Refining a helical minibinder against a VapC ribonuclease

The binder covered a largely helical surface of a VapC toxin family PIN domain ribonuclease from Acidobacteriota, where aromatic and aliphatic side chains lay beside charged ones.

Target sequence: MSSFVLDNSISAAWCFQDQSTDYTEAVLGSLIAGAEAIVPAIWKLELANALVVAERRKKIAPEKSARFLRDLQQFAISMDLDGLEYVFATVLEHARLYHRSVYDASYLELAHRRRLPLATKDEPLLQAAKTLGISAFQP

Starting binder, 76 residues: MSLFEFILKLFLKRASKAKTKEEGRKVLSLFFKHFKGAEMDEEEAKLYEKYKKKIIKVLKKNVGDFVDDIEEIENQ

Structure prediction before any mutation:
Amino acid sequence: MSSFVLDNSISAAWCFQDQSTDYTEAVLGSLIAGAEAIVPAIWKLELANALVVAERRKKIAPEKSARFLRDLQQFAISMDLDGLEYVFATVLEHARLYHRSVYDASYLELAHRRRLPLATKDEPLLQAAKTLGISAFQP
Amino acid sequence: MSLFEFILKLFLKRASKAKTKEEGRKVLSLFFKHFKGAEMDEEEAKLYEKYKKKIIKVLKKNVGDFVDDIEEIENQ
């Protein structure tokens, strides 16, 4: 069973088809096959915010958002809370160094600490990960 | 398309790629396990049954008949 860190750019693409790629589809296929996604605490807030923003813009009905979240619960997506201890340390430091948000840096910290590959569509985040010795998740 | 239907389509795609009875059995086992105990509204139940039939048909074509095993796999 393989484990990987799941960036919100991937999970949002499962809800919003205009963001879907062959890669985001392949990552979902890995979860179907029994892989485990590990996410930082910020992931839930980012996904919830993406849904609220889309609802306010009438791109999705709240009922469809609820069904998306229900269907998402069927997968092994586990939250890592240990990263919260490093927000004012490693996370902040990496956000500064790579010119990324602290939200993005939380994924880098998690992938680095857990020695897990990172699944993301964000090319600058992937380049920062590569510099830290973090592999791209290959489904 | 909903995530529910998207998941069904991905299982059908995996079924289409199965080349051995072992691969086919694994696809079918994961399919039933994923939806076991799932609450489905009427439209979702229709989609589930439609894709279940398609998955079984493709598997029979590609890797042979599972008729005697399907109920056992579904009830695991």

All structures and binding outcomes were computed, and none was measured by experiment. Each variant was compared with the parent sequence, meaning the best design up to that point. Changes always refer to binder residues.

1. The first variant carried p.Leu3Trp. Leu3, in the binder's first helix, packed against target Phe68, Asp71 and Leu72. Against the parent sequence, the predicted binding advantage went to the parent. No reliable pose emerged; the bulky indole may have been too large for this recess.

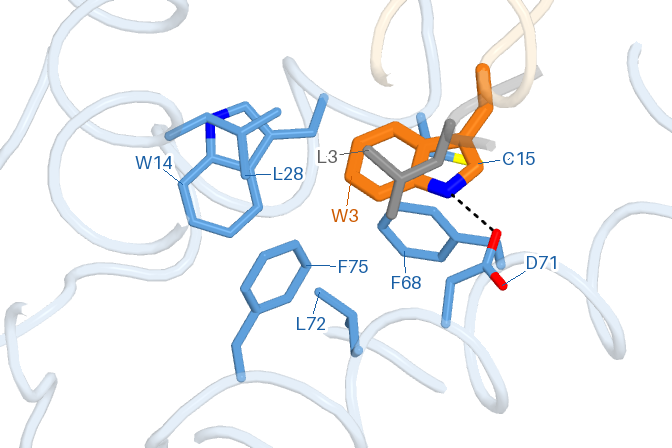
Close-up of p.Leu3Trp near target Trp14, Phe68 and Leu72, with the old side chain gray, the new one orange and target residues blue. Throughout, dashed lines are the polar contacts of just the one model drawn; some don't hold up in repeat predictions, and the text doesn't count them.

2. In p.Leu3Arg + p.Leu30Gln, the same leucine was replaced along with Leu30, a second-helix residue that grazed target Ile32. Predicted association was strongly disfavored relative to the parent, and the binding mode was uncertain. Burying a charge at position 3 was plausibly costly, although neither change was tested alone.

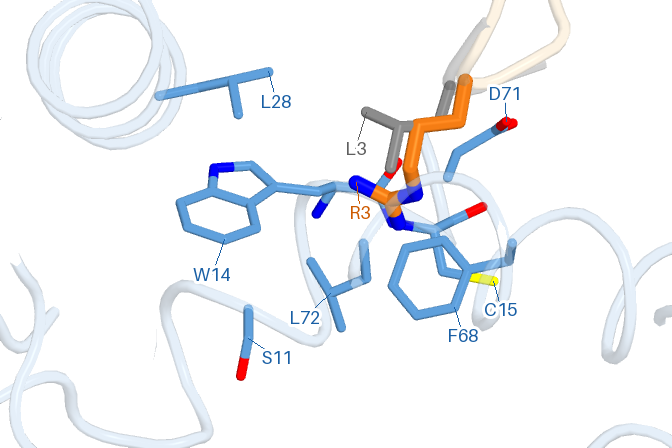
p.Leu3Arg, overlaid on the parent pose, near target Trp14, Phe68 and Asp71.

3. The change p.His34Leu replaced a second-helix histidine lying against target Gln74 and Phe75. The computed binding outcome was a loss. The complex could not be modelled dependably, but a flat, partly polar ring may have suited these neighbors better than a branched hydrocarbon.

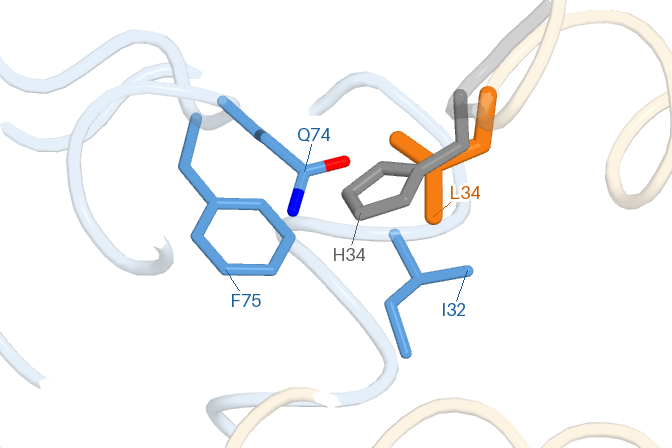
p.His34Leu beside target Gln74 and Phe75.

4. Next, p.Leu30Tyr altered the leucine that brushed target Ile32. The complex showed impaired predicted binding. With no trustworthy pose, crowding by the rigid ring remained only a possible explanation.

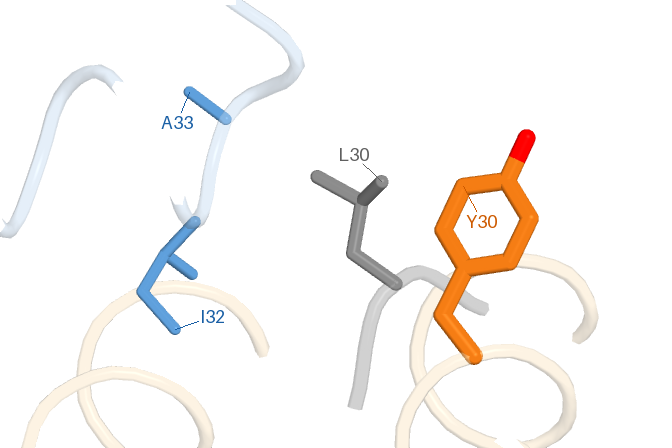
p.Leu30Tyr beside target Ile32 and Ala33.

5. The change p.Leu3Met returned to the leucine resting on target Phe68, Asp71 and Leu72. It probably left the binder holding about as tightly, by prediction, and was not kept. Methionine additionally reached target Trp14, Leu28 and Phe75; the cost of ordering a flexible chain may have offset that wider contact.

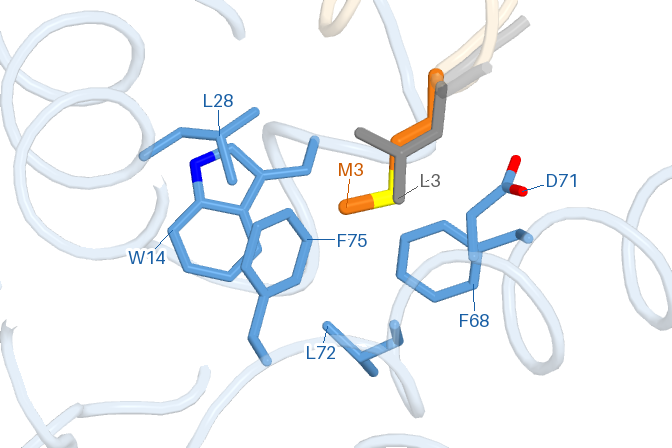
p.Leu3Met among target Trp14, Leu28, Phe68 and Phe75.

6. With p.His34Ser, the ring packed on target Gln74 and Phe75 became a small hydroxyl side chain. The predicted advantage lay with the parent, and the variant's placement was unresolved. Since neither leucine nor serine matched histidine, the ring's shape probably mattered.

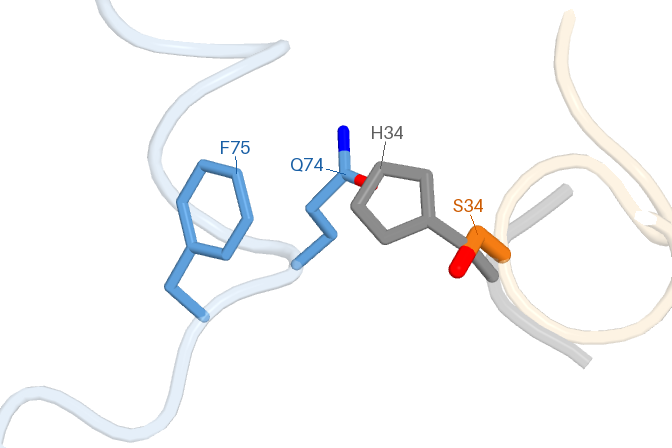
p.His34Ser beside target Gln74 and Phe75.

7. The change p.Glu44Trp replaced a third-helix glutamate that formed salt bridges with target Arg67 and Arg70 while lying near the like-charged Asp71. Predicted association was disfavored relative to the parent. No firm pose was obtained, but exchanging an acid for a large neutral ring presumably sacrificed attraction to the arginines.

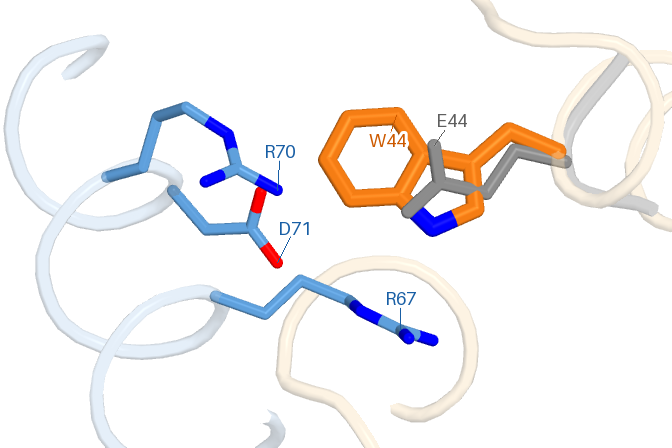
p.Glu44Trp near target Arg67, Arg70 and Asp71.

8. In p.Arg14Thr, the residue replaced was a first-helix arginine lightly touching target Gly29, Ile32 and Ala33. The computed outcome was a large loss, with no dependable pose. Such faint contacts did not explain it; threonine, which branches close to the backbone, may have destabilized the helix.

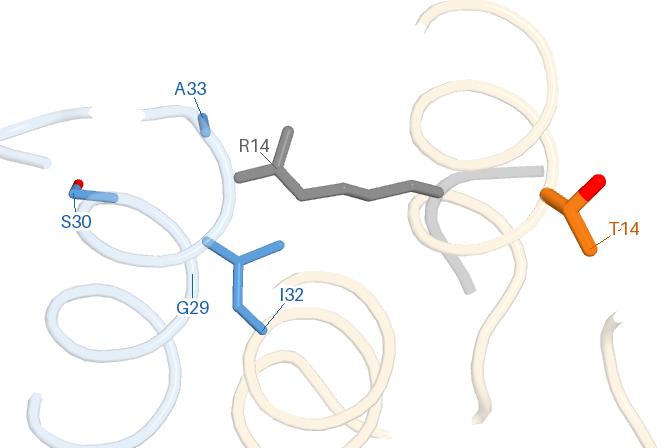
p.Arg14Thr, overlaid on the parent pose, near target Gly29, Ile32 and Ala33.

9. The pair p.Leu30Met + p.Ala38Gln altered the leucine skimming target Ile32 and a loop alanine without steady target contact. Predicted binding was essentially unchanged, so the parent stood. Met30 packed on target Ile32 and Ala33, and Gln38 hydrogen-bonded to target Gln74. An exposed hydrogen bond may have offered little over bonding to water.

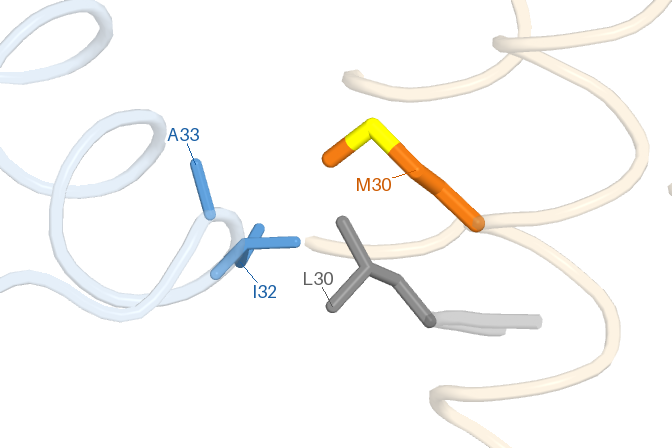
p.Leu30Met beside target Ile32 and Ala33.

10. The change p.Phe6Leu replaced a first-helix ring packed against target Glu25 and Leu28. The binder was predicted to hold much more tightly, and this variant became the parent sequence. Leu6 kept both partners and binder Leu3 gained target Leu28, while binder Leu10 and Lys13 lost contact with Glu25. The smaller side chain perhaps let the helix settle more snugly.

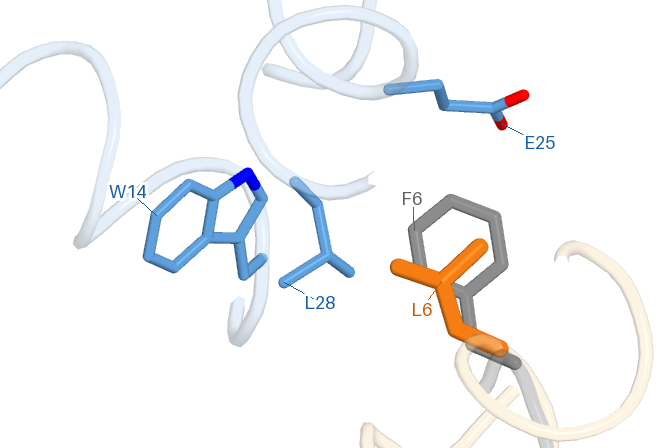
p.Phe6Leu near target Trp14, Glu25 and Leu28.

11. In p.Leu3Phe, the outgoing leucine touched target Leu28, Phe68, Asp71 and Leu72. The predicted advantage went to the variant, which became the parent. Phe3 retained those contacts and added target Trp14 and Phe75. Methionine had reached the same residues without benefit, suggesting that a rigid ring, smaller than tryptophan's, fitted this aromatic pocket especially well.

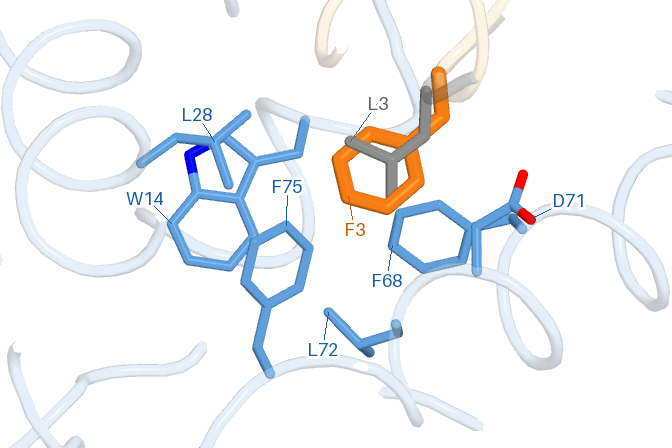
p.Leu3Phe among target Trp14, Phe68, Leu72 and Phe75.

12. The pair p.Phe3Leu + p.Lys9Ile replaced the pocket phenylalanine and a first-helix lysine salt-bridged to target Glu25. Predicted association was disfavored relative to the parent. Leu3 fell short of target Trp14 and Phe75, and Ile9 made no steady contact. Either loss could have contributed.

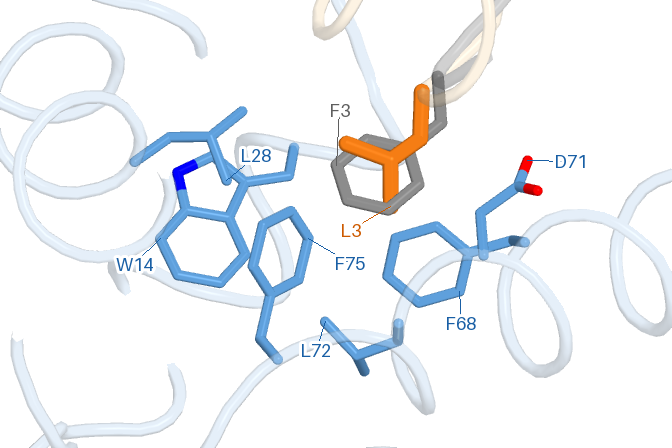
p.Phe3Leu among target Trp14, Leu28, Phe68 and Phe75.

13. The change p.Glu44Asp shortened the acid that bridged target Arg67 and Arg70. The computed outcome was a wash, and glutamate stayed. Asp44 paired only with Arg67, but lost the close approach to target Asp71; reduced repulsion may have balanced the missing salt bridge.

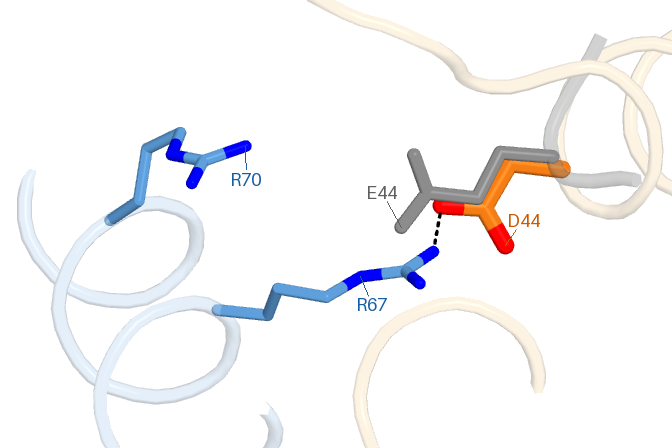
p.Glu44Asp beside target Arg67 and Arg70.

14. In p.Phe3Trp + p.Arg14Val, the pocket phenylalanine was replaced together with the arginine now resting on target Ala33. The complex showed severely impaired predicted binding and no reliable arrangement. Pocket crowding and valine's poor helix propensity were both plausible, echoing variants 1 and 8, but could not be separated.

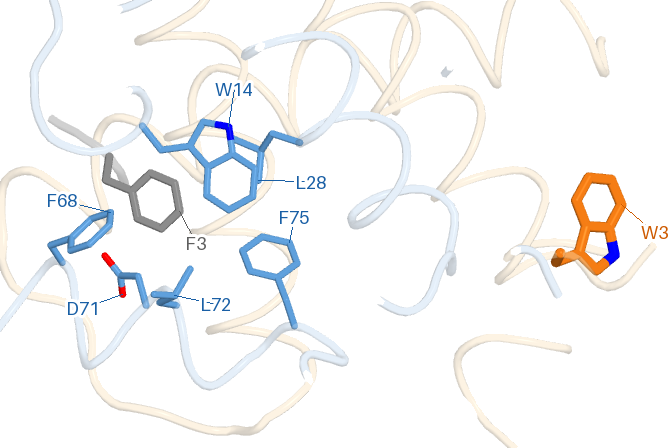
p.Phe3Trp, overlaid on the parent pose, near target Trp14, Phe68 and Phe75.

15. The pair p.Arg14Glu + p.Ala38Ile replaced the arginine on target Ala33 and the loop alanine that lacked a steady partner. Tighter binding was predicted, and both changes entered the parent sequence. Glu14 packed on target Ile32 and Ala33, and Ile38 on target Arg70 and Gln74. Glutamate suits helices, and isoleucine could cover the hydrocarbon stems of polar side chains, but neither change could be credited alone.

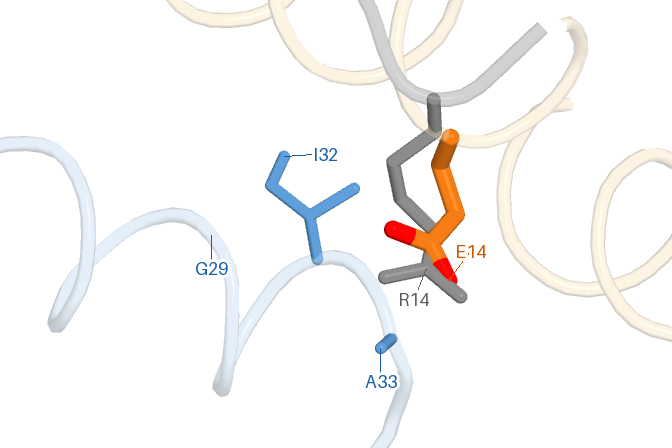
p.Arg14Glu near target Gly29, Ile32 and Ala33.

16. The change p.Lys26Leu replaced a second-helix lysine in glancing contact with target Ala33. The parent held a large predicted advantage, and the variant had no well-defined pose. The contact did not account for this; the lysine may have supported the binder's own fold or charge balance.

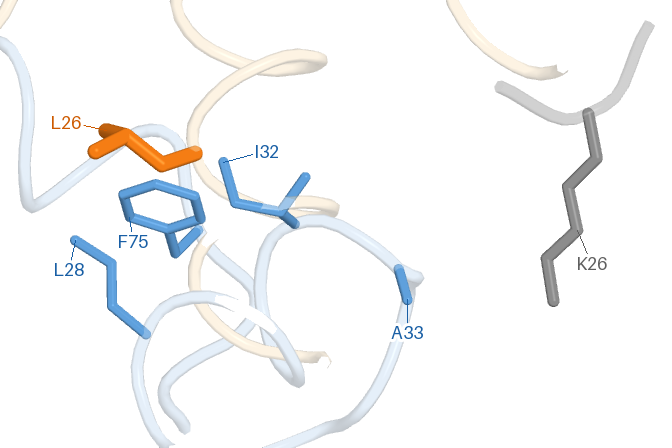
p.Lys26Leu, overlaid on the parent pose, near target Ile32 and Ala33.

17. Made alone, p.Phe3Leu removed the ring lodged among target Trp14, Leu28, Phe68, Asp71, Leu72 and Phe75. Predicted association was disfavored relative to the parent. Leucine again missed Trp14 and Phe75, and binder Glu14 lost its packing. New contacts, including a backbone hydrogen bond from binder Phe4 to target Asp71, apparently could not compensate for the underfilled pocket.

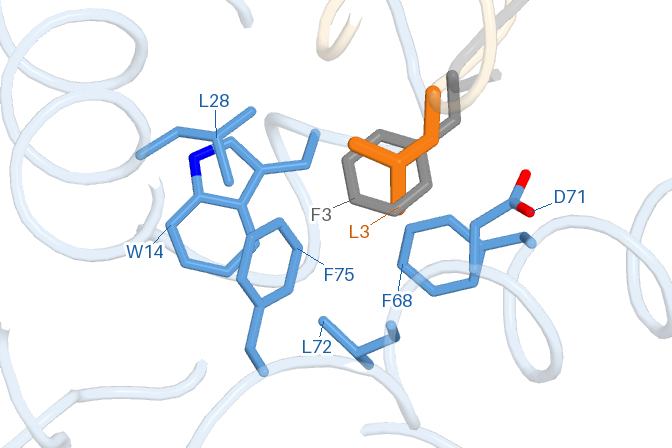
p.Phe3Leu among target Trp14, Phe68, Leu72 and Phe75.

18. The change p.Asp41Ser replaced a loop aspartate salt-bridged to target Arg67. The computed outcome was a tie, and the parent was retained. Ser41 had no steady partner, suggesting that this bridge was dispensable while binder Glu44 still engaged the same arginine.

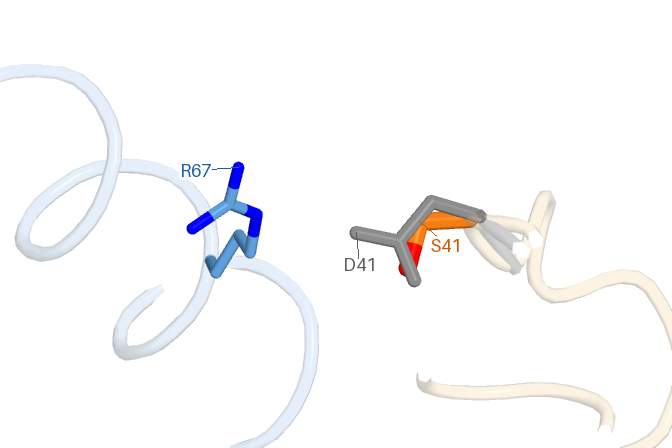
p.Asp41Ser beside target Arg67.

19. In p.Leu6Tyr + p.Glu44Ala, the outgoing leucine packed on target Glu25 and Leu28, and the glutamate bridged target Arg67 and Arg70. Predicted binding was greatly impaired. Tyr6 kept the packing and hydrogen-bonded to Glu25, which also regained binder Lys13. However, Ala44 had no steady contact, and binder Ile38, Glu39 and Asp41 lost their holds on the arginines. Renewed bulk at position 6 and release of the loop could both have contributed.

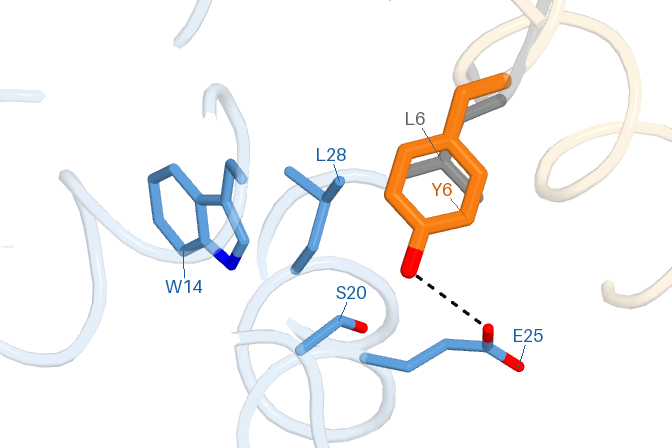
p.Leu6Tyr near target Trp14, Glu25 and Leu28.

The best design was variant 15, carrying p.Leu3Phe + p.Phe6Leu + p.Arg14Glu + p.Ala38Ile. Its predicted binding was far better than that of the starting binder, and its interface was modelled with confidence.

Final binder: MSFFELILKLFLKEASKAKTKEEGRKVLSLFFKHFKGIEMDEEEAKLYEKYKKKIIKVLKKNVGDFVDDIEEIENQ

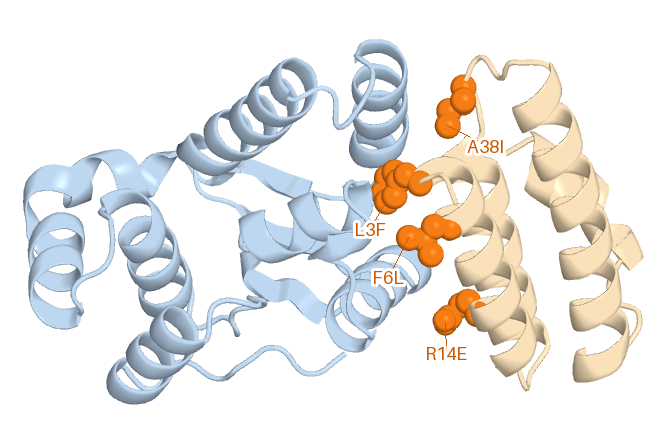
The final complex, with the target pale blue, the binder pale orange and side chains that differ from the start shown as orange spheres.

The predictions favored a hydrophobic first-helix face, with phenylalanine at binder position 3 filling the pocket between target Trp14, Phe68 and Phe75, and compact leucine at position 6 against target Leu28. Binder Ile7, Leu10 and Phe11 completed that face without being varied. Histidine was preferred at position 34, against target Gln74 and Phe75, and Glu14 and Ile38 were favored as a pair. An acid at position 44 suited the target's Arg67 and Arg70 patch, whereas Asp41 was replaceable.

The predictions argued against tryptophan at positions 3 and 44, an aromatic ring at 6, tyrosine at 30, threonine at 14 and leucine in place of Lys26. Arginine at 3, valine at 14 and alanine at 44 were suspect, though seen only alongside other changes. Added contacts alone did not ensure better predicted binding; side-chain size and shape appeared to matter more.